Interviewer: An arginine on a helix sits amid the site this nanobody covers on its target, a DUF2087 domain-containing protein from Cyanophyceae.

The target sequence is: MIGRDQVKKMLSRLLNGGLLNRLPKKFSDTELLMASAASSFSAKQQYSEQEVNDHLVNWLRGFTDPTGLDHVTVRRCLIDLKFLLRNPSGSSYWTNEAKISSVLALEARSIHPRDVLSEIQREREARKRVARNDHE

The starting nanobody is: QVQLVESGGGLVQAGGSLRLSCAASRSTFIFNYMGWYRQAPGKQRELVADISSDGDTDYADSVKGRFTIARDNAKNTAYLQMNSLKPEDTAVYYCNALRLGRLVIDLWGQGTQVTVSS

Co-folded model of the target and the binder:
């Protein structure tokens, strides 16, 4: 079970180079990212496939490059890692709360990767301004 | 060093058929998913079909009933049978294979042009 500080540290490392354009190569990083994605769904709701797709497109916005990592890849990964469950026909999807809780502490679920990337970018811009002023 | 080797594209008249193949070379494992995306000029890449290692399939609404995806796990190969082709099926078709093992492997083919003339 991973807490708030560990999630922020992992996401900061993954997003240090900007937009994420693939699944993380280390399984533990991918599993943590998928748990974060799954935790963004409502726990007591059933979703159609289109609703899952729309939710994931929105969740990925602002921190991924869709030419390299898109909502379909994330949905496949969520299903295969058992964070998201579906009936055999694929007509209904729902979250696996037991699986999400096995990976993420409750307090870590509020962390959105887009907010982590935004903070990294703001810190870089602030450092550039300080560096330029120091050469006066 | 696994690579996806794609074949089967080309030019065909509307109403015709094509079969795409995608083989994972030098692989000693089975991919969790294999499938195809397509991208037409000026459009976003979209899922066409995929198939899990257990044989579960998913299709875009626009191709249901016309396209069939299959895989041979022993050959690490997926096949897309495309029947009743329409001009709007014209696109570059990309094979994709995803492995969620000790390492996460997400492979893309170089793409195969499919052109459907009216």
């Amino acid at each position: 079970m991973i807490g708030r500080d560990q999630v922020k540290k992992m996401l900061s490392r993954l997003l240090n180079g900007g937009l994420l354009n693939r699944l993380p190569k280390k399984f533990s990083d991918t599993e943590l990212l998928m748990a974060s994605a799954a935790s963004s769904f409502s726990a007591k709701q059933q979703y159609s496939e289109q609703e899952v797709n729309d939710h994931l497109v929105n969740w990925l916005r602002g921190f991924t490059d869709p030419t390299g990592l898109d909502h379909v890849t994330v949905r496949r990964c969520l299903i295969d890692l058992k964070f998201l469950l579906r009936n055999p026909s694929g007509s209904s999807y729902w979250t696996n709360e037991a699986k999400i809780s096995s990976v993420l502490a409750l307090e870590a679920r509020s962390i959105h990767p887009r907010d982590v990337l935004s903070e990294i970018q703001r810190e870089r811009e602030a450092r550039k301004r300080v560096a330029r002023n120091d050469h006066e | 060093q696994v690579q996806l080797v794609e074949s089967g594209g080309g030019l065909v008249q509307a109403g015709g058929s094509l079969r795409l193949s995608c083989a994972a070379s030098r692989s000693t494992f089975i991919f969790n998913y294999m499938g195809w995306y397509r991208q037409a000029p000026g459009k976003q890449r979209e899922l066409v079909a995929d198939i899990s290692s257990d044989g579960d399939t998913d299709y875009a609404d626009s191709v249901k009933g016309r396209f069939t995806i299959a895989r041979d796990n022993a050959k690490n190969t997926a096949y897309l049978q495309m029947n009743s082709l329409k001009p709007e099926d014209t696109a570059v078709y990309y094979c994709n294979a995803l492995r969620l093992g000790r390492l996460v492997i997400d492979l893309w083919g170089q793409g195969t042009q499919v052109t459907v003339s009216s």

Numbering each chain sequentially, without an antibody scheme, how do they meet?

Designer: That arginine, target Arg76, contacts binder Tyr33 in CDR1, Asp50 in CDR2 and Asn96 in CDR3. Binder Leu100 rests on the same helix, while Val104 pairs its backbone with Lys25 in a target loop. All structures and binding effects here are computed predictions, not experimental findings.

Interviewer: Binder Asp58 in CDR2 forms a salt bridge with target Arg75, near the like-charged Glu49. After swapping Asp58 to Glu, how well does the candidate bind?

Designer: Probably about as well as before, by prediction. The longer acid bridges to Arg76 as well as Arg75, but stays near Glu49, which may offset the gain. Asp58 stays.

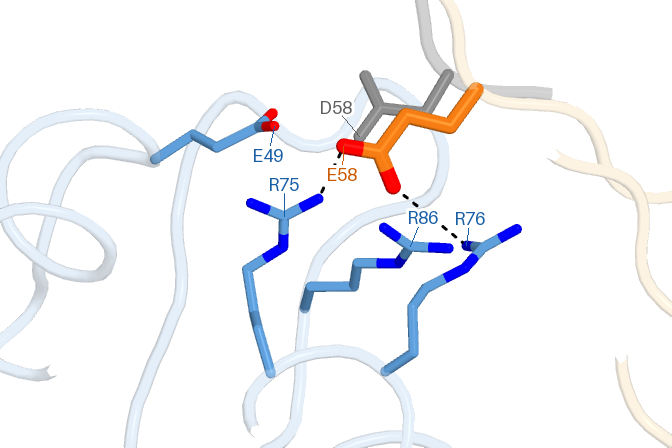
Asp58 to Glu, with the old side chain gray, the new one orange, and target Glu49, Arg75, Arg76 and Arg86 blue. Dashes in these pictures mark polar contacts in a single prediction; only those that persist from model to model count as bonds in the text.

Interviewer: Binder Ile105 in CDR3 has no lasting contact with the target. Say what Ile105 to Glu does to the interaction.

Designer: It tightens the predicted interaction. The glutamate only grazes target Lys25, but opposite charges plausibly attract even without close contact. Glu105 enters the working design.

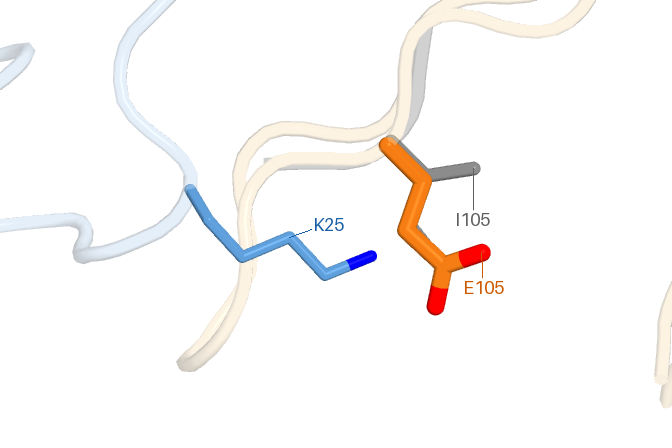
Ile105 to Glu, beside target Lys25.

Interviewer: Binder Asp50 makes a salt bridge with target Arg76. Is Asp50 to Asn likely to harm binding?

Designer: Yes, it is predicted to be very harmful, and the candidate has no reliable placement on the target. Asparagine keeps the size but drops the charge, so the charge appears to matter. Asp50 stays.

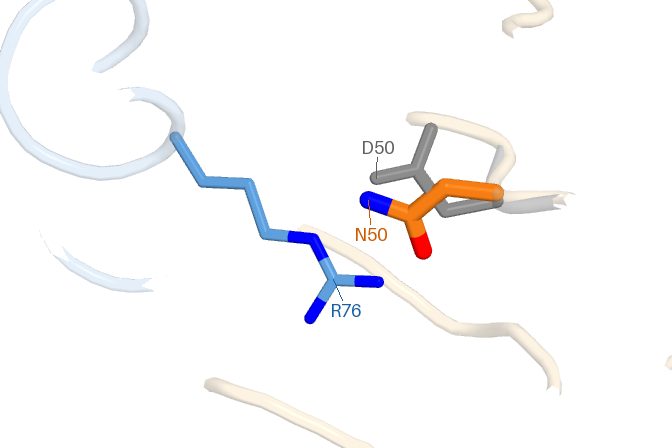
Asp50 to Asn, laid onto the earlier pose beside target Arg76.

Interviewer: Binder Tyr33 lies against target Arg76 and Asp80, and binder Glu105 grazes Lys25. After Tyr33 to Ile with Glu105 to Lys, how well does it bind?

Designer: Far less well, the prediction says, with no trustworthy pose. Losing the ring could cost packing, and lysine could repel target Lys25, but their shares can't be separated. Neither is kept.

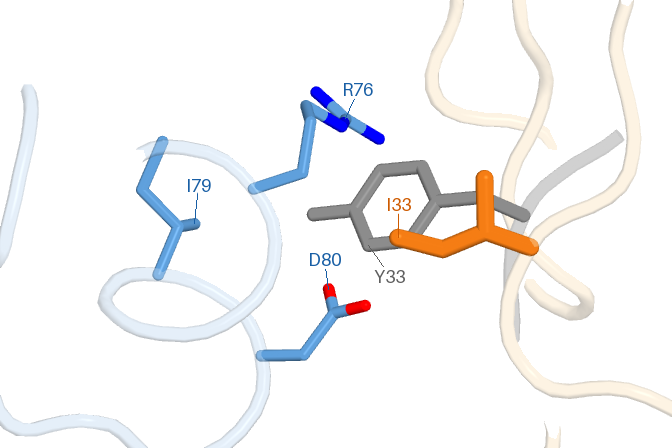
Tyr33 to Ile, with target Arg76, Ile79 and Asp80.

Interviewer: Binder Leu103 in CDR3 brushes target Lys25. What does Leu103 to Gln do to the interaction?

Designer: It loosens the modelled interaction. Glutamine brushes Lys25 just as lightly, so the contacts don't explain the loss. Leu103 remains.

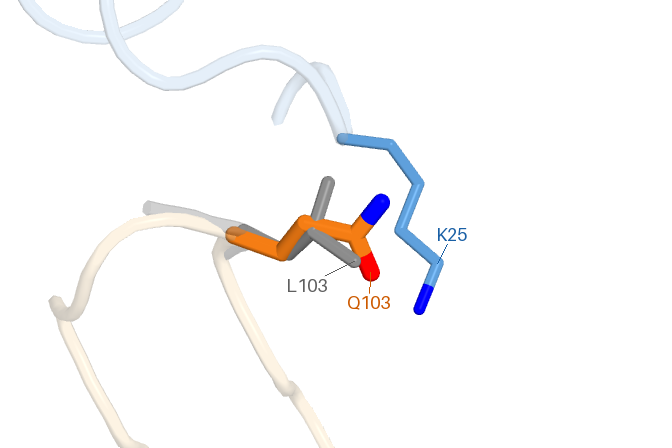
Leu103 to Gln, beside target Lys25.

Interviewer: Take binder Tyr33, against target Arg76 and Asp80, on its own. Is Tyr33 to Asp likely to be harmful?

Designer: Yes, a large loss is expected, and no dependable pose emerges. An acid might seem to suit Arg76, but it probably sacrifices the ring's broad surface and may repel Asp80. The swap is dropped.

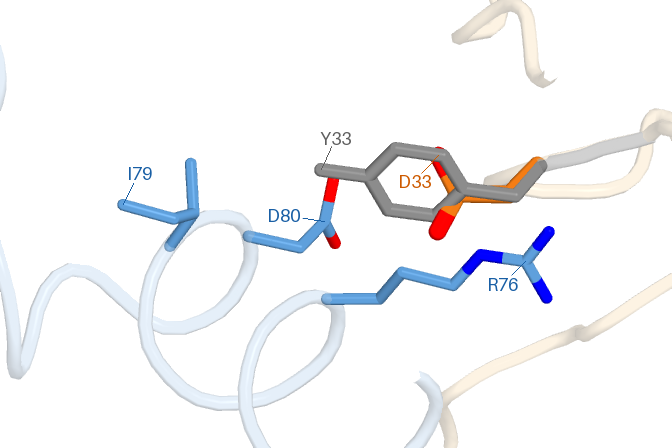
Tyr33 to Asp, laid onto the earlier pose with target Arg76, Ile79 and Asp80.

Interviewer: In CDR3, binder Leu98 skims target Leu23, Arg76 and Cys77, while binder Asp106 skims Gly68 and Thr73. After Leu98 to Ile with Asp106 to His, how well does it bind?

Designer: Far better than before, by prediction. Ile98 settles against target Thr73. His106 lies against target Arg22, Leu23 and Leu69 and hydrogen bonds to the backbones of Leu23 and Gly68. Elsewhere, binder Tyr33 gains a hydrogen bond to Arg76's backbone, binder Asp56 a salt bridge with Arg76, and binder Val104 a backbone hydrogen bond to Arg22. CDR3 seems to seat more closely, though neither swap can take the credit alone. Both join the working design.

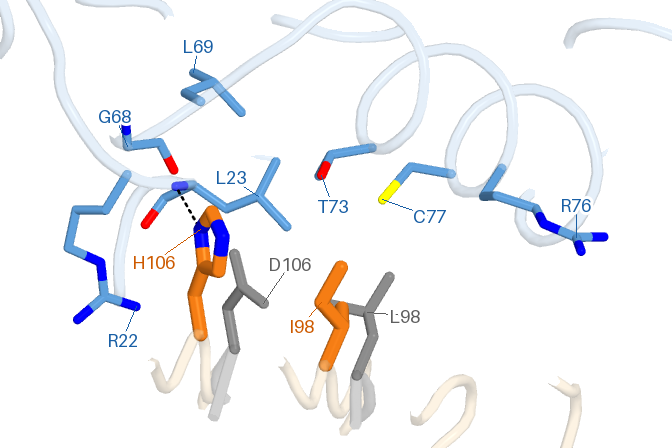
Leu98 to Ile and Asp106 to His, with target Arg22, Leu23, Gly68, Leu69, Thr73, Arg76 and Cys77.

Interviewer: Binder Tyr33 now rests on target Arg76 and Asp80 and hydrogen bonds to each. Say what Tyr33 to Arg does.

Designer: It greatly loosens the predicted interaction. Arginine forms a salt bridge with Asp80 but brings positive charge against Arg76. Some contacts appear elsewhere, while binder Asn32, Arg45 and His106 lose hydrogen bonds. Repulsion and that disturbance probably outweigh the new bridge, and the swap is discarded.

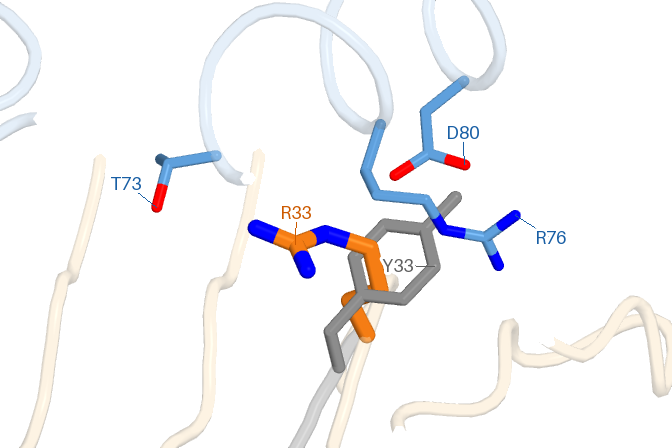
Tyr33 to Arg, with target Thr73, Arg76 and Asp80.

Interviewer: Binder His106 links the target loops carrying Leu23 and Gly68. Is His106 to Asn likely to hurt?

Designer: Yes, severely, in the prediction. The nanobody takes a different pose, with Asn106 against target Val130 and Ala131, hydrogen bonding to their backbones. The smaller amide presumably can't replace the ring between the original loops. His106 stays.

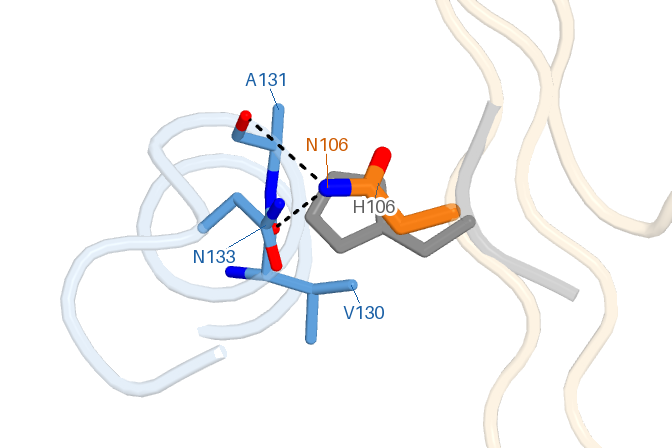
His106 to Asn, with the old binder laid onto the new pose near target Val130, Ala131 and Asn133.

Interviewer: Binder Asn32 in CDR1 hydrogen bonds to target Asp80. After Asn32 to Tyr, how well does the candidate bind?

Designer: It is expected to bind far less well, and its position is uncertain. A bulky ring may not fit where the short amide reaches Asp80. Asn32 is retained.

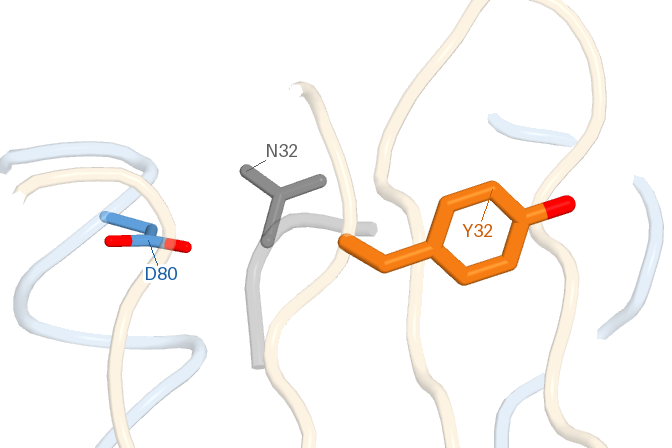
Asn32 to Tyr, beside target Asp80.

Interviewer: Binder Ile98 sits against target Thr73. What does Ile98 to Ser do to the interaction?

Designer: It sharply loosens the computed interaction, leaving no reliable pose. Small, polar serine probably leaves empty the space that isoleucine fills. Ile98 stays.

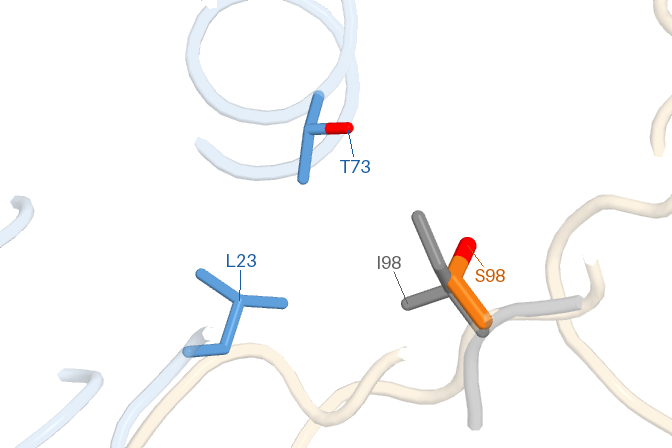
Ile98 to Ser, laid onto the earlier pose with target Leu23 and Thr73.

Interviewer: Binder Tyr33 still has its packing and its hydrogen bonds to target Asp80 and the Arg76 backbone. Is Tyr33 to Phe likely to be harmful?

Designer: No, it is predicted to be beneficial. Those hydrogen bonds go with the hydroxyl, and the ring now nestles against target Thr73, Arg76 and Cys77. Binder Asp56 gains a backbone hydrogen bond to Arg76 and binder Ile98 reaches Leu23, though binder Leu100 leaves Asp80. Without the hydroxyl, the ring may fit the helix better. The working design takes Phe33.

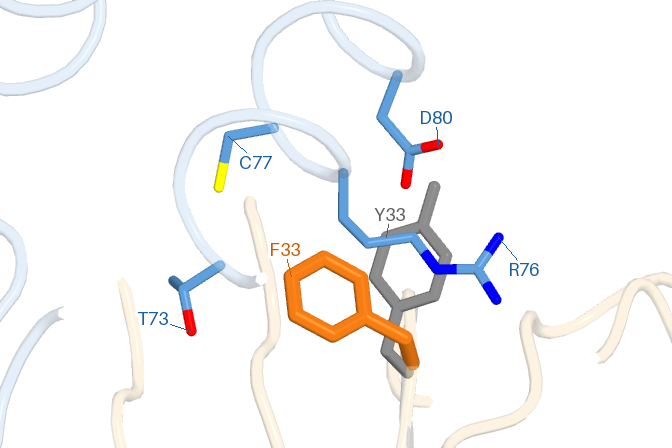
Tyr33 to Phe, with target Thr73, Arg76, Cys77 and Asp80.

Interviewer: Binder Gly101 in CDR3 has only glancing contact with target Phe27. After Gly101 to Ala, how well does it bind?

Designer: About as well as before, as modelled. The contact stays glancing, and although binder Arg102 gains a backbone pairing with Phe27, the added methyl seems to have little to rest on. Gly101 remains.

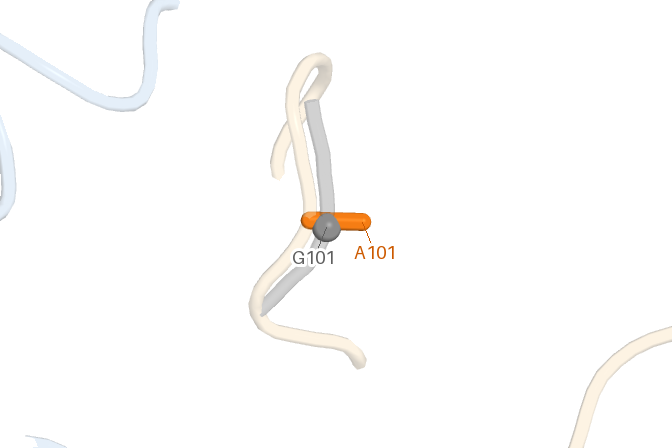
Gly101 to Ala, with no target residue close enough to be drawn.

Interviewer: Binder Phe33 covers target Thr73, Arg76 and Cys77. Say what Phe33 to Leu does.

Designer: It loosens the predicted interaction greatly, and no convincing pose remains. Leucine is hydrophobic too, so this spot seems to call for a flat aromatic ring. Phe33 stays.

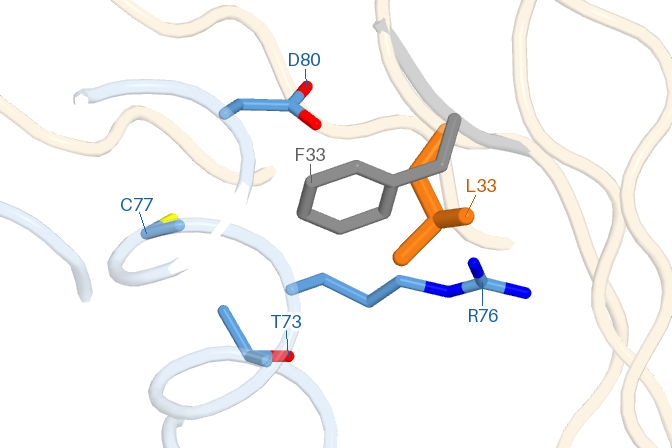
Phe33 to Leu, laid onto the earlier pose with target Thr73, Arg76, Cys77 and Asp80.

Interviewer: Binder Phe33 lies on that helix, and binder Ile51 in CDR2 just reaches target Arg76. Is Phe33 to Tyr with Ile51 to Phe likely to harm binding?

Designer: Yes, the predicted harm is large, with no dependable placement. Tyrosine supports a pose in earlier designs, so extra bulk at position 51 may contribute, but that swap isn't seen alone. Neither is kept.

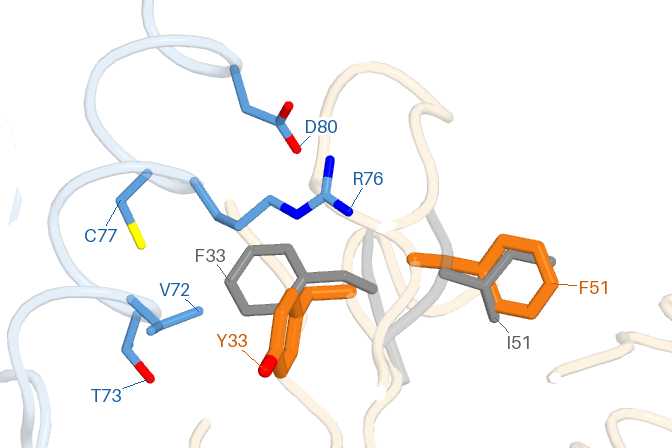
Phe33 to Tyr and Ile51 to Phe, laid onto the earlier pose with target Val72, Thr73, Arg76, Cys77 and Asp80.

Interviewer: Binder Ile51 and Gly101 lightly touch target Arg76 and Phe27, respectively. After Ile51 to Gly with Gly101 to Arg, how well does it bind?

Designer: Far less well, by prediction. Gly51 makes no lasting contact, and Arg101 only grazes Phe27. Some packing is gained elsewhere, but binder Asp56 loses its backbone hydrogen bond to Arg76. Glycine might slacken CDR2, though either swap could be responsible. Both are dropped.

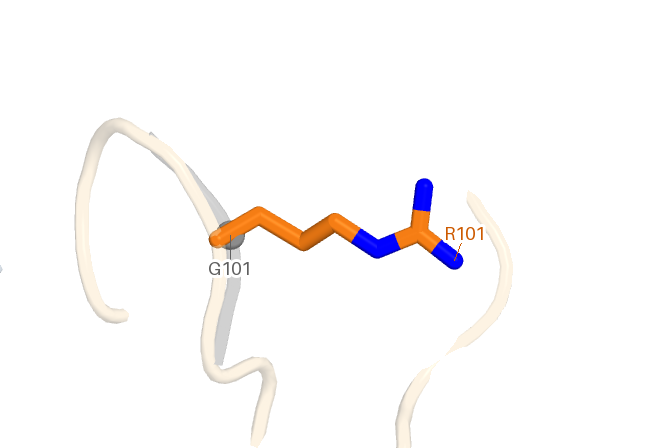
Gly101 to Arg, with no target residue near enough to be drawn.

Interviewer: Binder Asn32 hydrogen bonds to target Asp80, and binder Asp50 pairs with target Arg76. What do Asn32 to Tyr and Asp50 to Gln do together?

Designer: They greatly loosen the modelled interaction. Tyr32 finds no steady partner, and Gln50 merely skims target Val72, Thr73 and Arg76. Binder Tyr37 gains a hydrogen bond to Thr73, while binder Asp56 loses its backbone bond to Arg76. Tyr32 alone fares badly, as does neutral asparagine at position 50, so both swaps plausibly contribute. Neither carries forward.

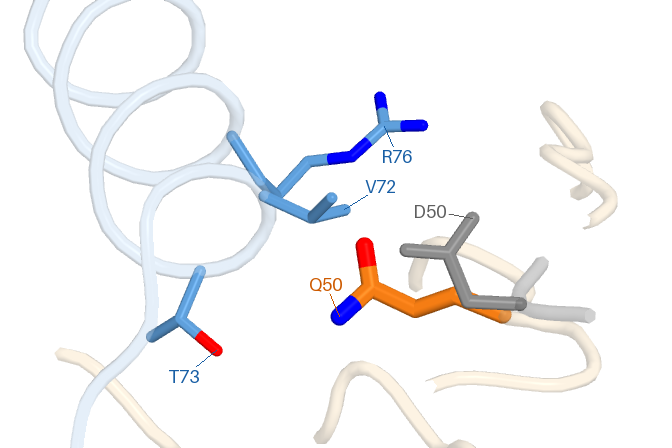
Asp50 to Gln, with target Val72, Thr73 and Arg76.

Interviewer: Which design comes out best overall?

Designer: The one carrying Tyr33 to Phe, Leu98 to Ile, Ile105 to Glu and Asp106 to His. It is predicted to bind far better than the start, with a confidently modelled interface.

Its sequence is: QVQLVESGGGLVQAGGSLRLSCAASRSTFIFNFMGWYRQAPGKQRELVADISSDGDTDYADSVKGRFTIARDNAKNTAYLQMNSLKPEDTAVYYCNAIRLGRLVEHLWGQGTQVTVSS

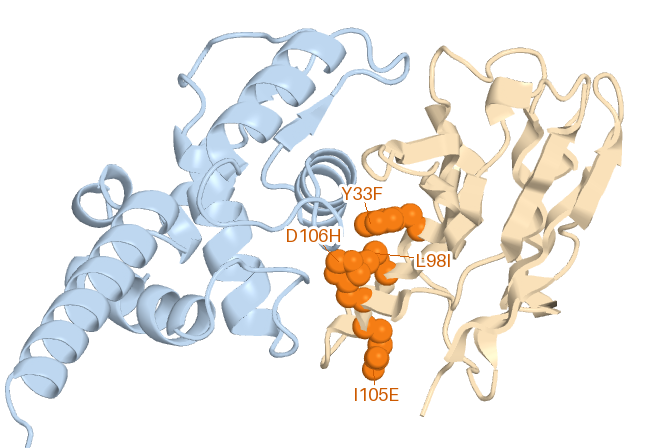
The final complex, with the target pale blue, the binder pale orange and side chains that differ from the start as orange spheres.

Interviewer: What does this target want from a binder?

Designer: Around target Arg76, the predictions favor acids and an aromatic ring. Binder Asp50 and Asp56 form salt bridges with it, while Phe33 lies against it and the neighboring helix surface. Beside them, they favor a short hydrogen-bonding asparagine at binder position 32, facing target Asp80, and hydrophobic isoleucine at 98, against target Leu23 and Thr73. Either acid serves at binder position 58, opposite target Arg75.

Along the target's loops, they favor binder His106 reaching the backbones of Leu23 and Gly68, with binder Leu103 and Glu105 at Lys25, where the glutamate ends up in a salt bridge. Binder Val104 supplies backbone pairing there too, though no candidate varies it.

On the binder, the predictions argue against neutralizing Asp50, putting charged or aliphatic residues at 33, placing a bulky ring at 32, or using small polar residues at 98 or 106. Changing Ile51 also looks risky, though only paired swaps suggest it. An extra salt bridge or hydrogen bond doesn't by itself improve predicted binding here; the side chain also seems to need the shape and charge that suit its neighbors.